The target is an RNA-binding protein from a Clostridiaceae bacterium.

Target sequence: MTSFVHDIRPGMVVRSVAGHDKNSSYLVLQTAADRVWLCDGSSRPVSKLKLKNVRHVRIVDPDEQTEFLEDLQKLGDDGQKNARIRQLLSPYNLKHPLNPARNEGGT

Starting antibody Fv, numbered sequentially along each chain: VH: EVKLVESGGDLVKPGGSLKLSCAASGFTFDDYSMSWVRQTPDKRLEWVATISLDPDYTYYPDSVKGRFTISRDNAKNTLYLQMSSLKSEDTAMYYCARSDDDNDALMAYWGQGTTVTVSS VL: DIELTQSPSSLTVTAGEKVTMSCKSSQSLLFPVAGVSALTWYQQKPGQPPKLLIYWASNRESGVPDRFTGSGSGRDFTLTISSVQAEDLAVYYCQNYNVDTLTFGAGTKLELK

A model of the two together, with the target as the first chain:
């Protein structure tokens, strides 16, 4: 049997393709079977991870960013983690911003 | 206002079948994962089933796997639970719950429940 | 499978007292990179469905009074009510998420003397 499953791994950047958060970009923090745990450092900070099915996201940067994840884990402060994640995601949000009514701004 | 209204609870005999419904309103139904959680007479809460935005993703605990089928009709804003081979252990209040997208760990909205009694 | 053990099974207290209740997980619920644990607390008053109280171990849901505090990480979690009020009389359930199952503790019933 042949499977055409996305190979999503921690450290990749993905974009939502379904749900109320469609077109939002996230860092993959952890994977499990057919699901992924996501964070954007804004509406979904490290203190409120988002769960998505693998079919509900698309890979936009396949670089696993192993050193970045290791550096995040060493930070003791959520604010610092969230700021680093927002900086990482900034290029992907600028390339495909939502219209103003659906744009999820973070500070 | 988010509303979830369960129906279809009844008294059934062991080995019987029953289909529960949950009518949803006040939100875009297709955008959220939905779950069934039951509360047994001793007040224990037990997760029963979850269905994602895409109906191809369904999840069950071993206790009901193969006997229960969760489904949704997004055109009717309705969640279903088809129960078969019912046992006395399935006697409970059945709640419908909504999570964010696929995140069933945060069930912020619950219905009032519908009672299923499995008894001779 | 992950098991959640809540203790005590019931508490009888006087209004204004501080109470704590425990939820212990058979496996760690920690997400190491984020530093957050997948543990939720629900409050269920008589005749009502469960109400989301605390998410990700320590985050208060909107509208939940400041007297409710969730704490702990990994395997050991605590819900604290700093000064119990009459409307806090309920059963409190912890809940975890893993990839295979959602699991609830058996509950801690809070009663007033």
């Amino acid at each position: 049997m042949t499977s055409f499953v996305h190979d999503i791994r921690p450290g990749m950047v993905v974009r939502s393709v379904a749900g109320h958060d469609k077109n939002s970009s996230y860092l993959v923090l952890q994977t499990a079977a057919d699901r992924v745990w996501l964070c954007d450092g804004s509406s979904r900070p490290v203190s409120k991870l988002k769960l998505k099915n693998v079919r509900h996201v698309r890979i936009v940067d396949p670089d696993e960013q192993t050193e970045f994840l290791e550096d995040l884990q060493k930070l003791g402060d959520d604010g610092q983690k969230n700021a680093r994640i927002r900086q990482l995601l900034s290029p992907y949000n600028l390339k495909h911003p939502l219209n103003p009514a659906r744009n999820e701004g973070g500070t | 206002e988010v509303k979830l209204v369960e129906s279809g609870g009844d008294l059934v005999k062991p080995g019987g079948s029953l289909k529960l419904s949950c009518a949803a309103s006040g939100f875009t139904f297709d955008d959220y994962s939905m779950s069934w959680v039951r509360q047994t007479p001793d007040k224990r809460l037990e997760w029963v089933a979850t269905i994602s935005l895409d109906p191809d993703y369904t999840y069950y605990p071993d206790s009901v796997k193969g006997r229960f089928t969760i489904s949704r009709d997004n055109a009717k804003n309705t969640l279903y639970l088809q129960m078969s081979s019912l046992k006395s252990e399935d006697t409970a209040m059945y709640y419908c719950a909504r999570s964010d997208d696929d995140n069933d760990a945060l069930m912020a909205y619950w219905g009032q429940g519908t009672t299923v009694t499995v008894s001779s | 499978d992950i098991e959640l053990t809540q203790s005590p099974s019931s508490l009888t207290v006087t209004a204004g007292e501080k109470v704590t209740m425990s939820c212990k997980s058979s496996q760690s619920l920690l997400f190491p990179v984020a530093g957050v644990s997948a543990l939720t607390w629900y409050q269920q008053k008589p005749g009502q469905p469960p109400k989301l109280l605390i998410y990700w171990a320590s985050n208060r849901e909107s509208g939940v009074p400041d007297r409710f505090t969730g704490s702990g990480s990994g395997r050991d979690f605590t819900l604290t009510i700093s000064s119990v009020q009459a409307e806090d009389l309920a059963v409190y359930y912890c809940q975890n998420y893993n990839v295979d199952t959602l699991t609830f503790g058996a509950g801690t019933k809070l009663e007033l003397k």

All structures and binding effects here are computed predictions, not measurements.

The first mutant combines heavy-chain L53E and L106Y. Leu53, in CDR-H2, rests against the target's His56, while Leu106, in CDR-H3, only grazes target Lys48. The predicted result is a setback. Glu53 makes little contact and Tyr106 adds none, so lost nonpolar packing may outweigh a new hydrogen bond from heavy-chain Asp54 to His56.

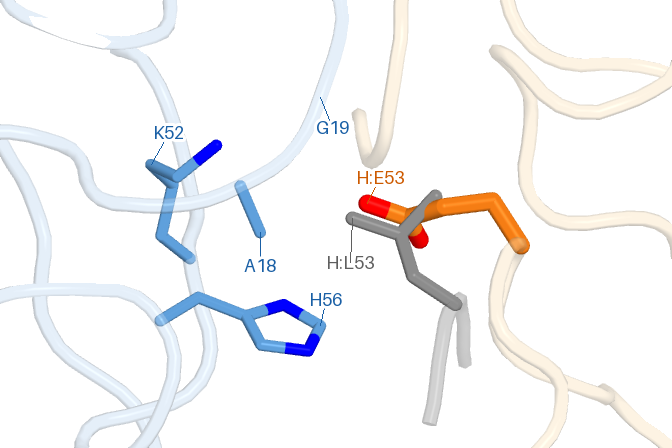
Heavy-chain L53E near target Gly19 and His56, with old side chains gray, new ones orange and target residues blue. In every panel, a dashed line is a polar contact in that particular model; the text goes by what most predictions agree on, which may be fewer bonds.

Next come heavy-chain Y57W and light-chain N59D, both in CDR2 loops. Tyr57 lies against target Asp34, Asn53 and Arg55, hydrogen-bonding to the arginine; Asn59 bonds to the target's Ser47 backbone. Relative to the running best, predicted binding falls sharply. No reliable pose emerges, though tryptophan's bulk or aspartate's inability to donate a hydrogen bond could contribute.

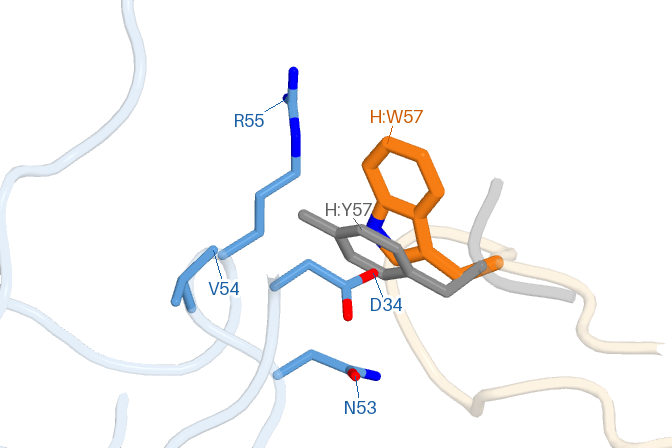
Heavy-chain Y57W, overlaid on the earlier pose, beside target Asp34, Asn53 and Arg55.

Heavy-chain D31H and L53P alter Asp31, which sits in CDR-H1 against target Gly19 and His20, and the leucine beside target His56. Set against the running best, this mutant is a much weaker predicted binder. Its placement is uncertain; proline might distort CDR-H2.

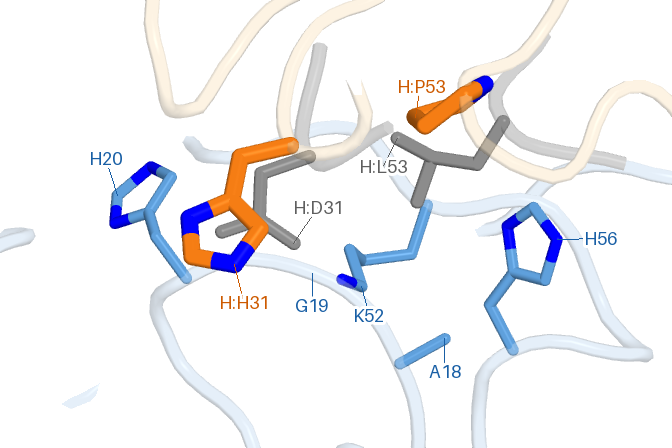
Heavy-chain D31H and L53P, overlaid on the earlier pose, near target Gly19, His20 and His56.

Heavy-chain L106V accompanies light-chain Y97D and D100S in CDR-L3. Of the old residues, only Tyr97 makes a firm contact, against target Trp37. The combination seems to hurt modelled binding badly. The pose is unresolved, but putting a charge in place of a ring beside tryptophan is a plausible cost.

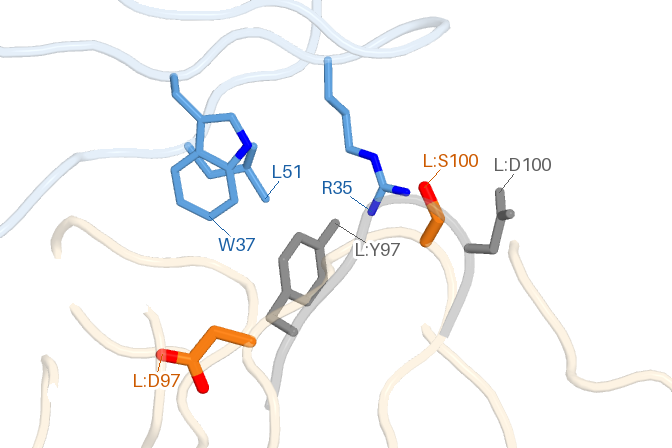
Light-chain Y97D and D100S, overlaid on the earlier pose, near target Arg35, Trp37 and Leu51.

Heavy-chain D101F and D102Y, in CDR-H3, come with light-chain G35R, whose glycine skims target Lys81. Asp101 forms salt bridges with target Lys50 and Lys52 and hydrogen-bonds to His20, despite the nearby like charge of Asp21. Asp102 touches target Lys52 and bonds to His56 and the Asn53 backbone. Predicted affinity is far below that of the running best. No dependable pose appears, and removing two acids from a lysine-rich patch may be why.

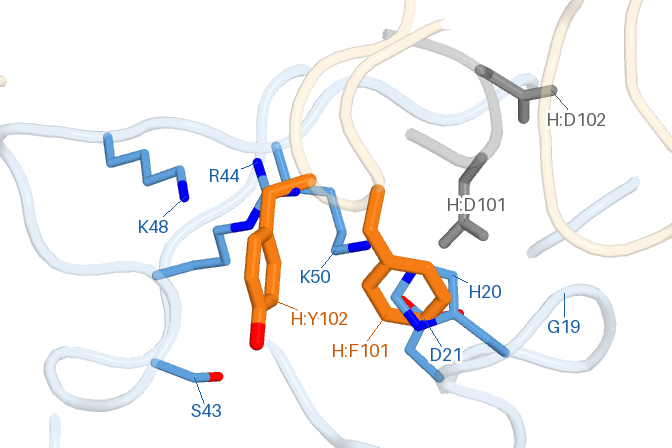
Heavy-chain D101F and D102Y, overlaid on the earlier pose, near target His20, Arg44 and Lys50.

Heavy-chain N103L changes a CDR-H3 residue resting on target Leu51, and light-chain P32Y changes a CDR-L1 proline brushing target Gln30, Gln73 and Lys81. With these replacements, the modelled interaction is undermined. Leu103 adds contacts with target Arg35 and Asn53, but Tyr32 hardly engages and heavy-chain Asp101 loses its hydrogen bond to His20. The extra packing apparently does not compensate.

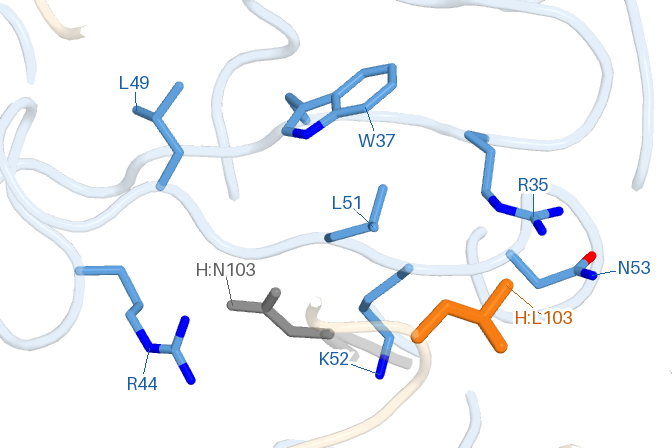
Heavy-chain N103L among target Arg35, Leu51 and Asn53.

Heavy-chain D101N neutralizes the acid bridging target Lys50 and Lys52, while light-chain Y55F removes a hydroxyl from a framework residue against target Lys48. The prediction is a major setback. Phe55 keeps its contact, but Asn101 has only a backbone hydrogen bond to Lys50, and several light-chain contacts with target Ser47 and Lys48 disappear. Since asparagine resembles aspartate in shape, the missing charge is the likeliest cause.

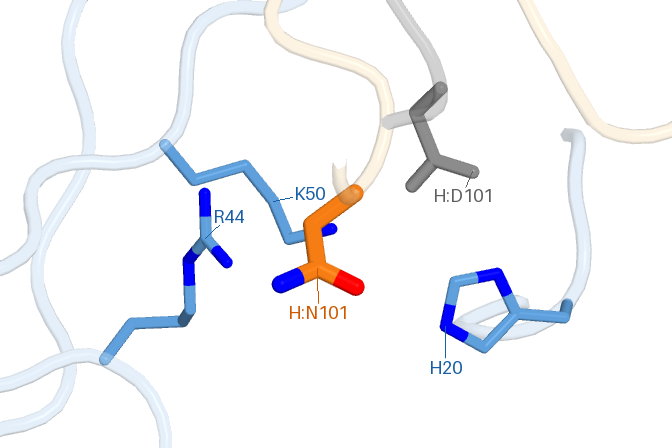
Heavy-chain D101N near target His20, Arg44 and Lys50, with the old binder overlaid on the new pose.

Heavy-chain L53F and Y59D join light-chain F31R. Leu53 touches target His56; Tyr59 hydrogen-bonds to target Asp34 and Asn53 and leans on Arg35; Phe31 nestles against target Gln30, Trp37 and Leu49. Together the replacements greatly reduce predicted binding. The model finds no convincing pose, perhaps because Asp59 would face another acid and Arg31 a largely hydrophobic patch.

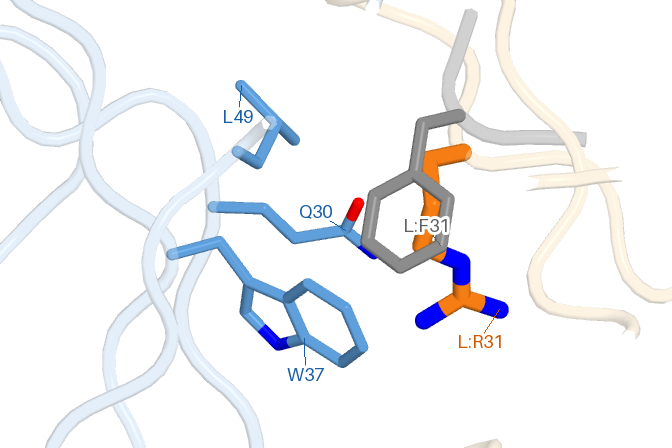
Light-chain F31R beside target Gln30, Trp37 and Leu49.

Heavy-chain L53T and N103F change the residues touching target His56 and Leu51, respectively. This mutant is predicted to bind more weakly than the running best. Thr53 meets target Gly19 instead of His56, and Phe103 adds Arg35. However, heavy-chain Tyr57 loses its bond to target Arg55 and light-chain Tyr97 leaves Trp37, suggesting that the replacements unsettle their surroundings.

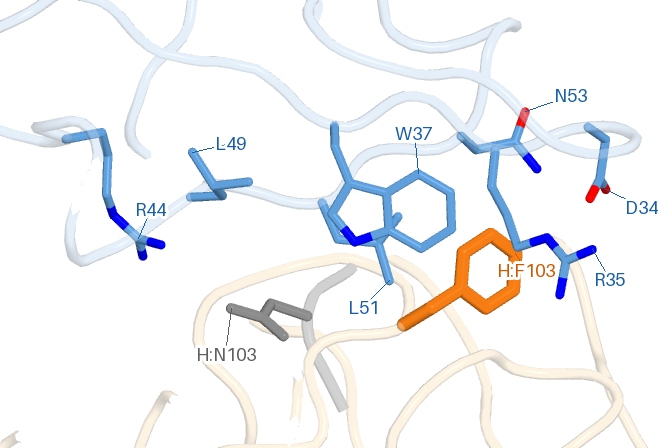
Heavy-chain N103F near target Arg35, Trp37 and Leu51.

Heavy-chain D101H alters the lysine-bridging acid alongside light-chain A34H and V36Q in CDR-L1. Ala34 touches target Val46 and Leu49 and makes a backbone hydrogen bond to Lys81; Val36 touches target Ser47 and Leu49. The set seems very damaging to predicted binding. Without a trustworthy pose, lost charge and crowding by larger side chains both remain possible explanations.

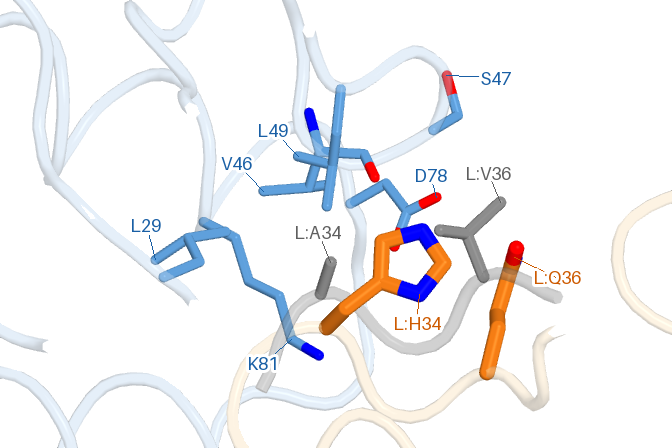
Light-chain A34H and V36Q near target Val46, Ser47, Leu49 and Lys81.

Heavy-chain Y57L is combined with light-chain P32E and V99P. Tyr57 covers target Asp34, Asn53 and Arg55, and Pro32 has only glancing contacts. Val99, in CDR-L3, touches target Ala32 and makes a backbone hydrogen bond to Arg35. Predicted affinity is higher, and this mutant becomes the running best. Leu57 retains Asn53 and Arg55, Pro99 keeps valine's contacts, Glu32 hydrogen-bonds to target Gln73, and heavy-chain Asp54 gains a salt bridge with Arg55. The new polar pairs may explain the gain, though no replacement can be credited alone.

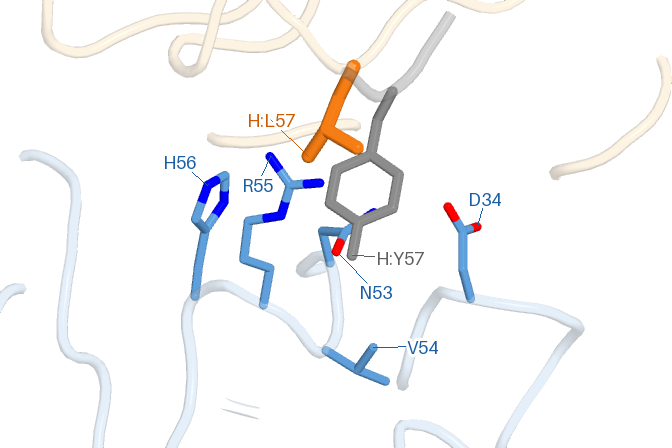
Heavy-chain Y57L beside target Asp34, Asn53 and Arg55.

On this new background come heavy-chain L57S and Y59N with light-chain D100W. Leu57 and Tyr59 share the target's Asp34, Arg35, Asn53 and Arg55 patch, while Asp100 skims target Ala33 and Arg35. The changes undermine the predicted interaction. Trp100 spreads over target Ala32, Ala33, Arg35 and Trp37, and Ser57 bonds to Asn53. Yet Asn59 loses tyrosine's hydrogen bonds and light-chain Pro99 loses its own, probably outweighing those gains.

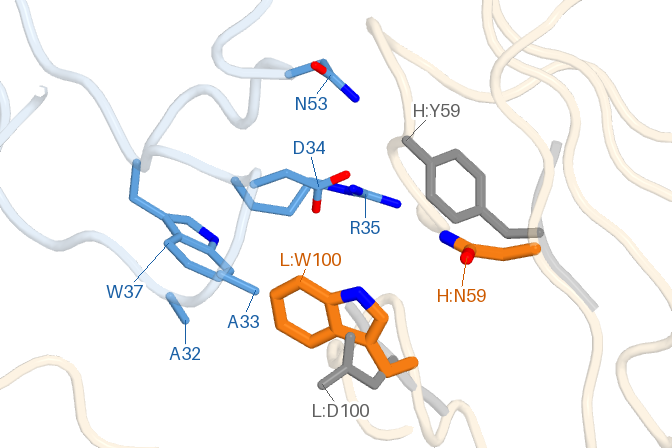
Light-chain D100W and heavy-chain Y59N near target Ala32, Asp34, Arg35 and Trp37.

Heavy-chain D31L and D102E replace the acid against target Gly19 and His20 and the one engaging target Lys52, Asn53 and His56. In the prediction this is a neutral change, and it is not carried forward. Both new residues reproduce the old contacts, suggesting that position 31 needs no charge and position 102 accommodates a longer acid.

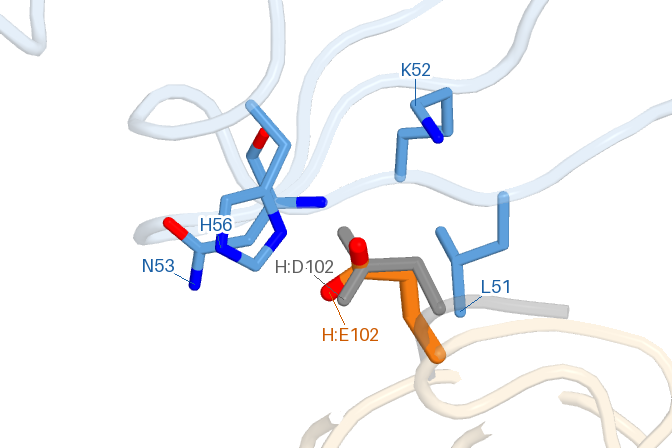
Heavy-chain D102E beside target Lys52, Asn53 and His56.

Heavy-chain L57A and D101K come with light-chain E32P. The old residues respectively cover target Asn53 and Arg55, bridge Lys50 and Lys52, and bond to Gln73. The effect on predicted binding is a steep reduction. All three new residues make only faint contact. Lys101 is probably repelled by the target lysines, and although heavy-chain Asp102 picks up salt bridges with target Arg44 and Lys50, it gives up earlier contacts.

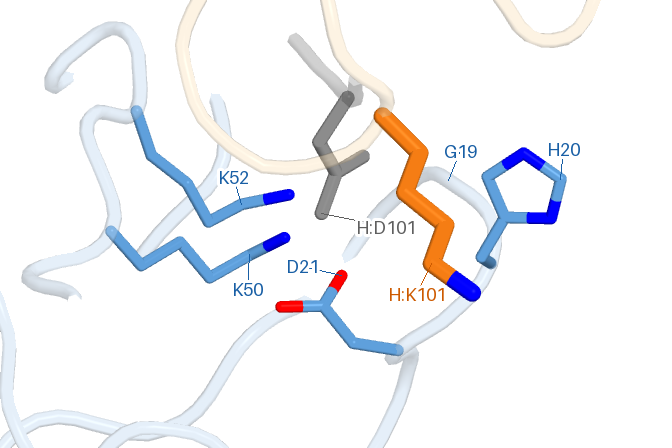
Heavy-chain D101K near target His20, Asp21, Lys50 and Lys52.

Light-chain N59H and D100T alter the asparagine bonded to the target's Ser47 backbone and the aspartate skimming target Ala33 and Arg35. Against the running best, this is a weaker predicted binder. His59 touches Ser47 without the hydrogen bond, Thr100 contributes little, and light-chain Pro99 slips off target Ala32. Asparagine's amide may suit that backbone better.

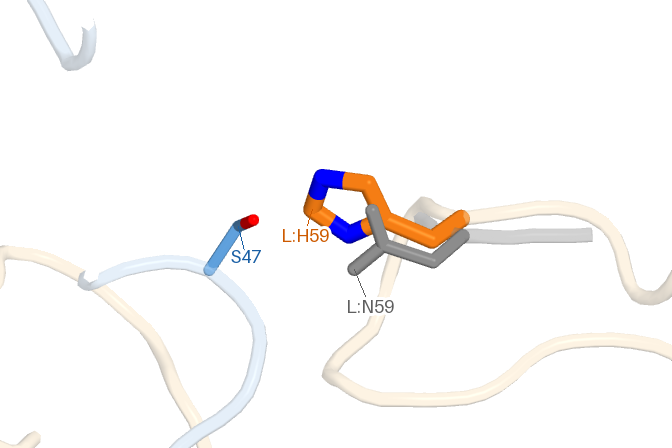
Light-chain N59H beside target Ser47.

Light-chain V36S and A38I both lie in CDR-L1, where Val36 rests on target Ser47 and Leu49 and Ala38 has no stable contact. The pair seems to help predicted binding and is carried forward. Ser36 hydrogen-bonds to the target's Val46 backbone, and Ile38 reaches target Trp37. Either the polar bond or the added hydrophobic cover could be responsible.

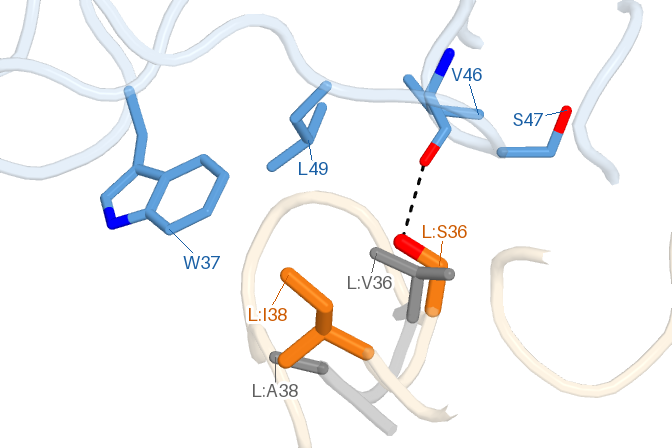
Light-chain V36S and A38I near target Trp37, Val46, Ser47 and Leu49.

The overall best design carries heavy-chain Y57L and light-chain P32E, V36S, A38I and V99P. It is predicted to bind far better than the start, with a confidently modelled interface.

Final sequence: VH: EVKLVESGGDLVKPGGSLKLSCAASGFTFDDYSMSWVRQTPDKRLEWVATISLDPDLTYYPDSVKGRFTISRDNAKNTLYLQMSSLKSEDTAMYYCARSDDDNDALMAYWGQGTTVTVSS VL: DIELTQSPSSLTVTAGEKVTMSCKSSQSLLFEVAGSSILTWYQQKPGQPPKLLIYWASNRESGVPDRFTGSGSGRDFTLTISSVQAEDLAVYYCQNYNPDTLTFGAGTKLELK

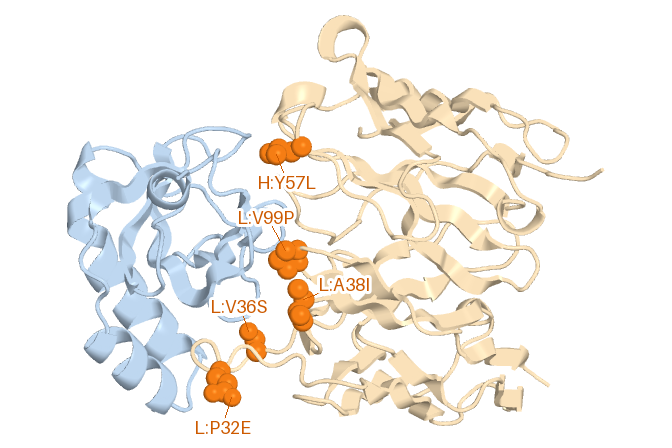
The final complex, with the target pale blue, the binder pale orange and changed side chains as orange spheres.

The predictions favor an acidic CDR-H3: heavy-chain Asp100 and Asp104 facing target Arg44, Asp101 bridging Lys50 and Lys52, and aspartate or glutamate at 102 reaching His56. In CDR-H2, they favor heavy-chain Leu53 against target His56, Asp54 and Leu57 at Arg55, and Tyr59 bonding to Asp34 and Asn53.

Around target Trp37 and Leu49, they favor aromatic and aliphatic side chains, supplied by light-chain Phe31, Ala34, Ile38, Trp56 and Tyr97, with Pro99 nearby on target Ala32. Light-chain Glu32, Ser36 and Asn59 add hydrogen bonds to target Gln73 and the Val46 and Ser47 backbone.

Because replacements always came in groups, the cautions are inferences. The predictions argue most consistently against removing the charge at heavy-chain 101. They also discourage charges in place of the light-chain rings around target Trp37, very small residues at heavy-chain 57, and bulky additions that gain packing while existing hydrogen bonds are lost.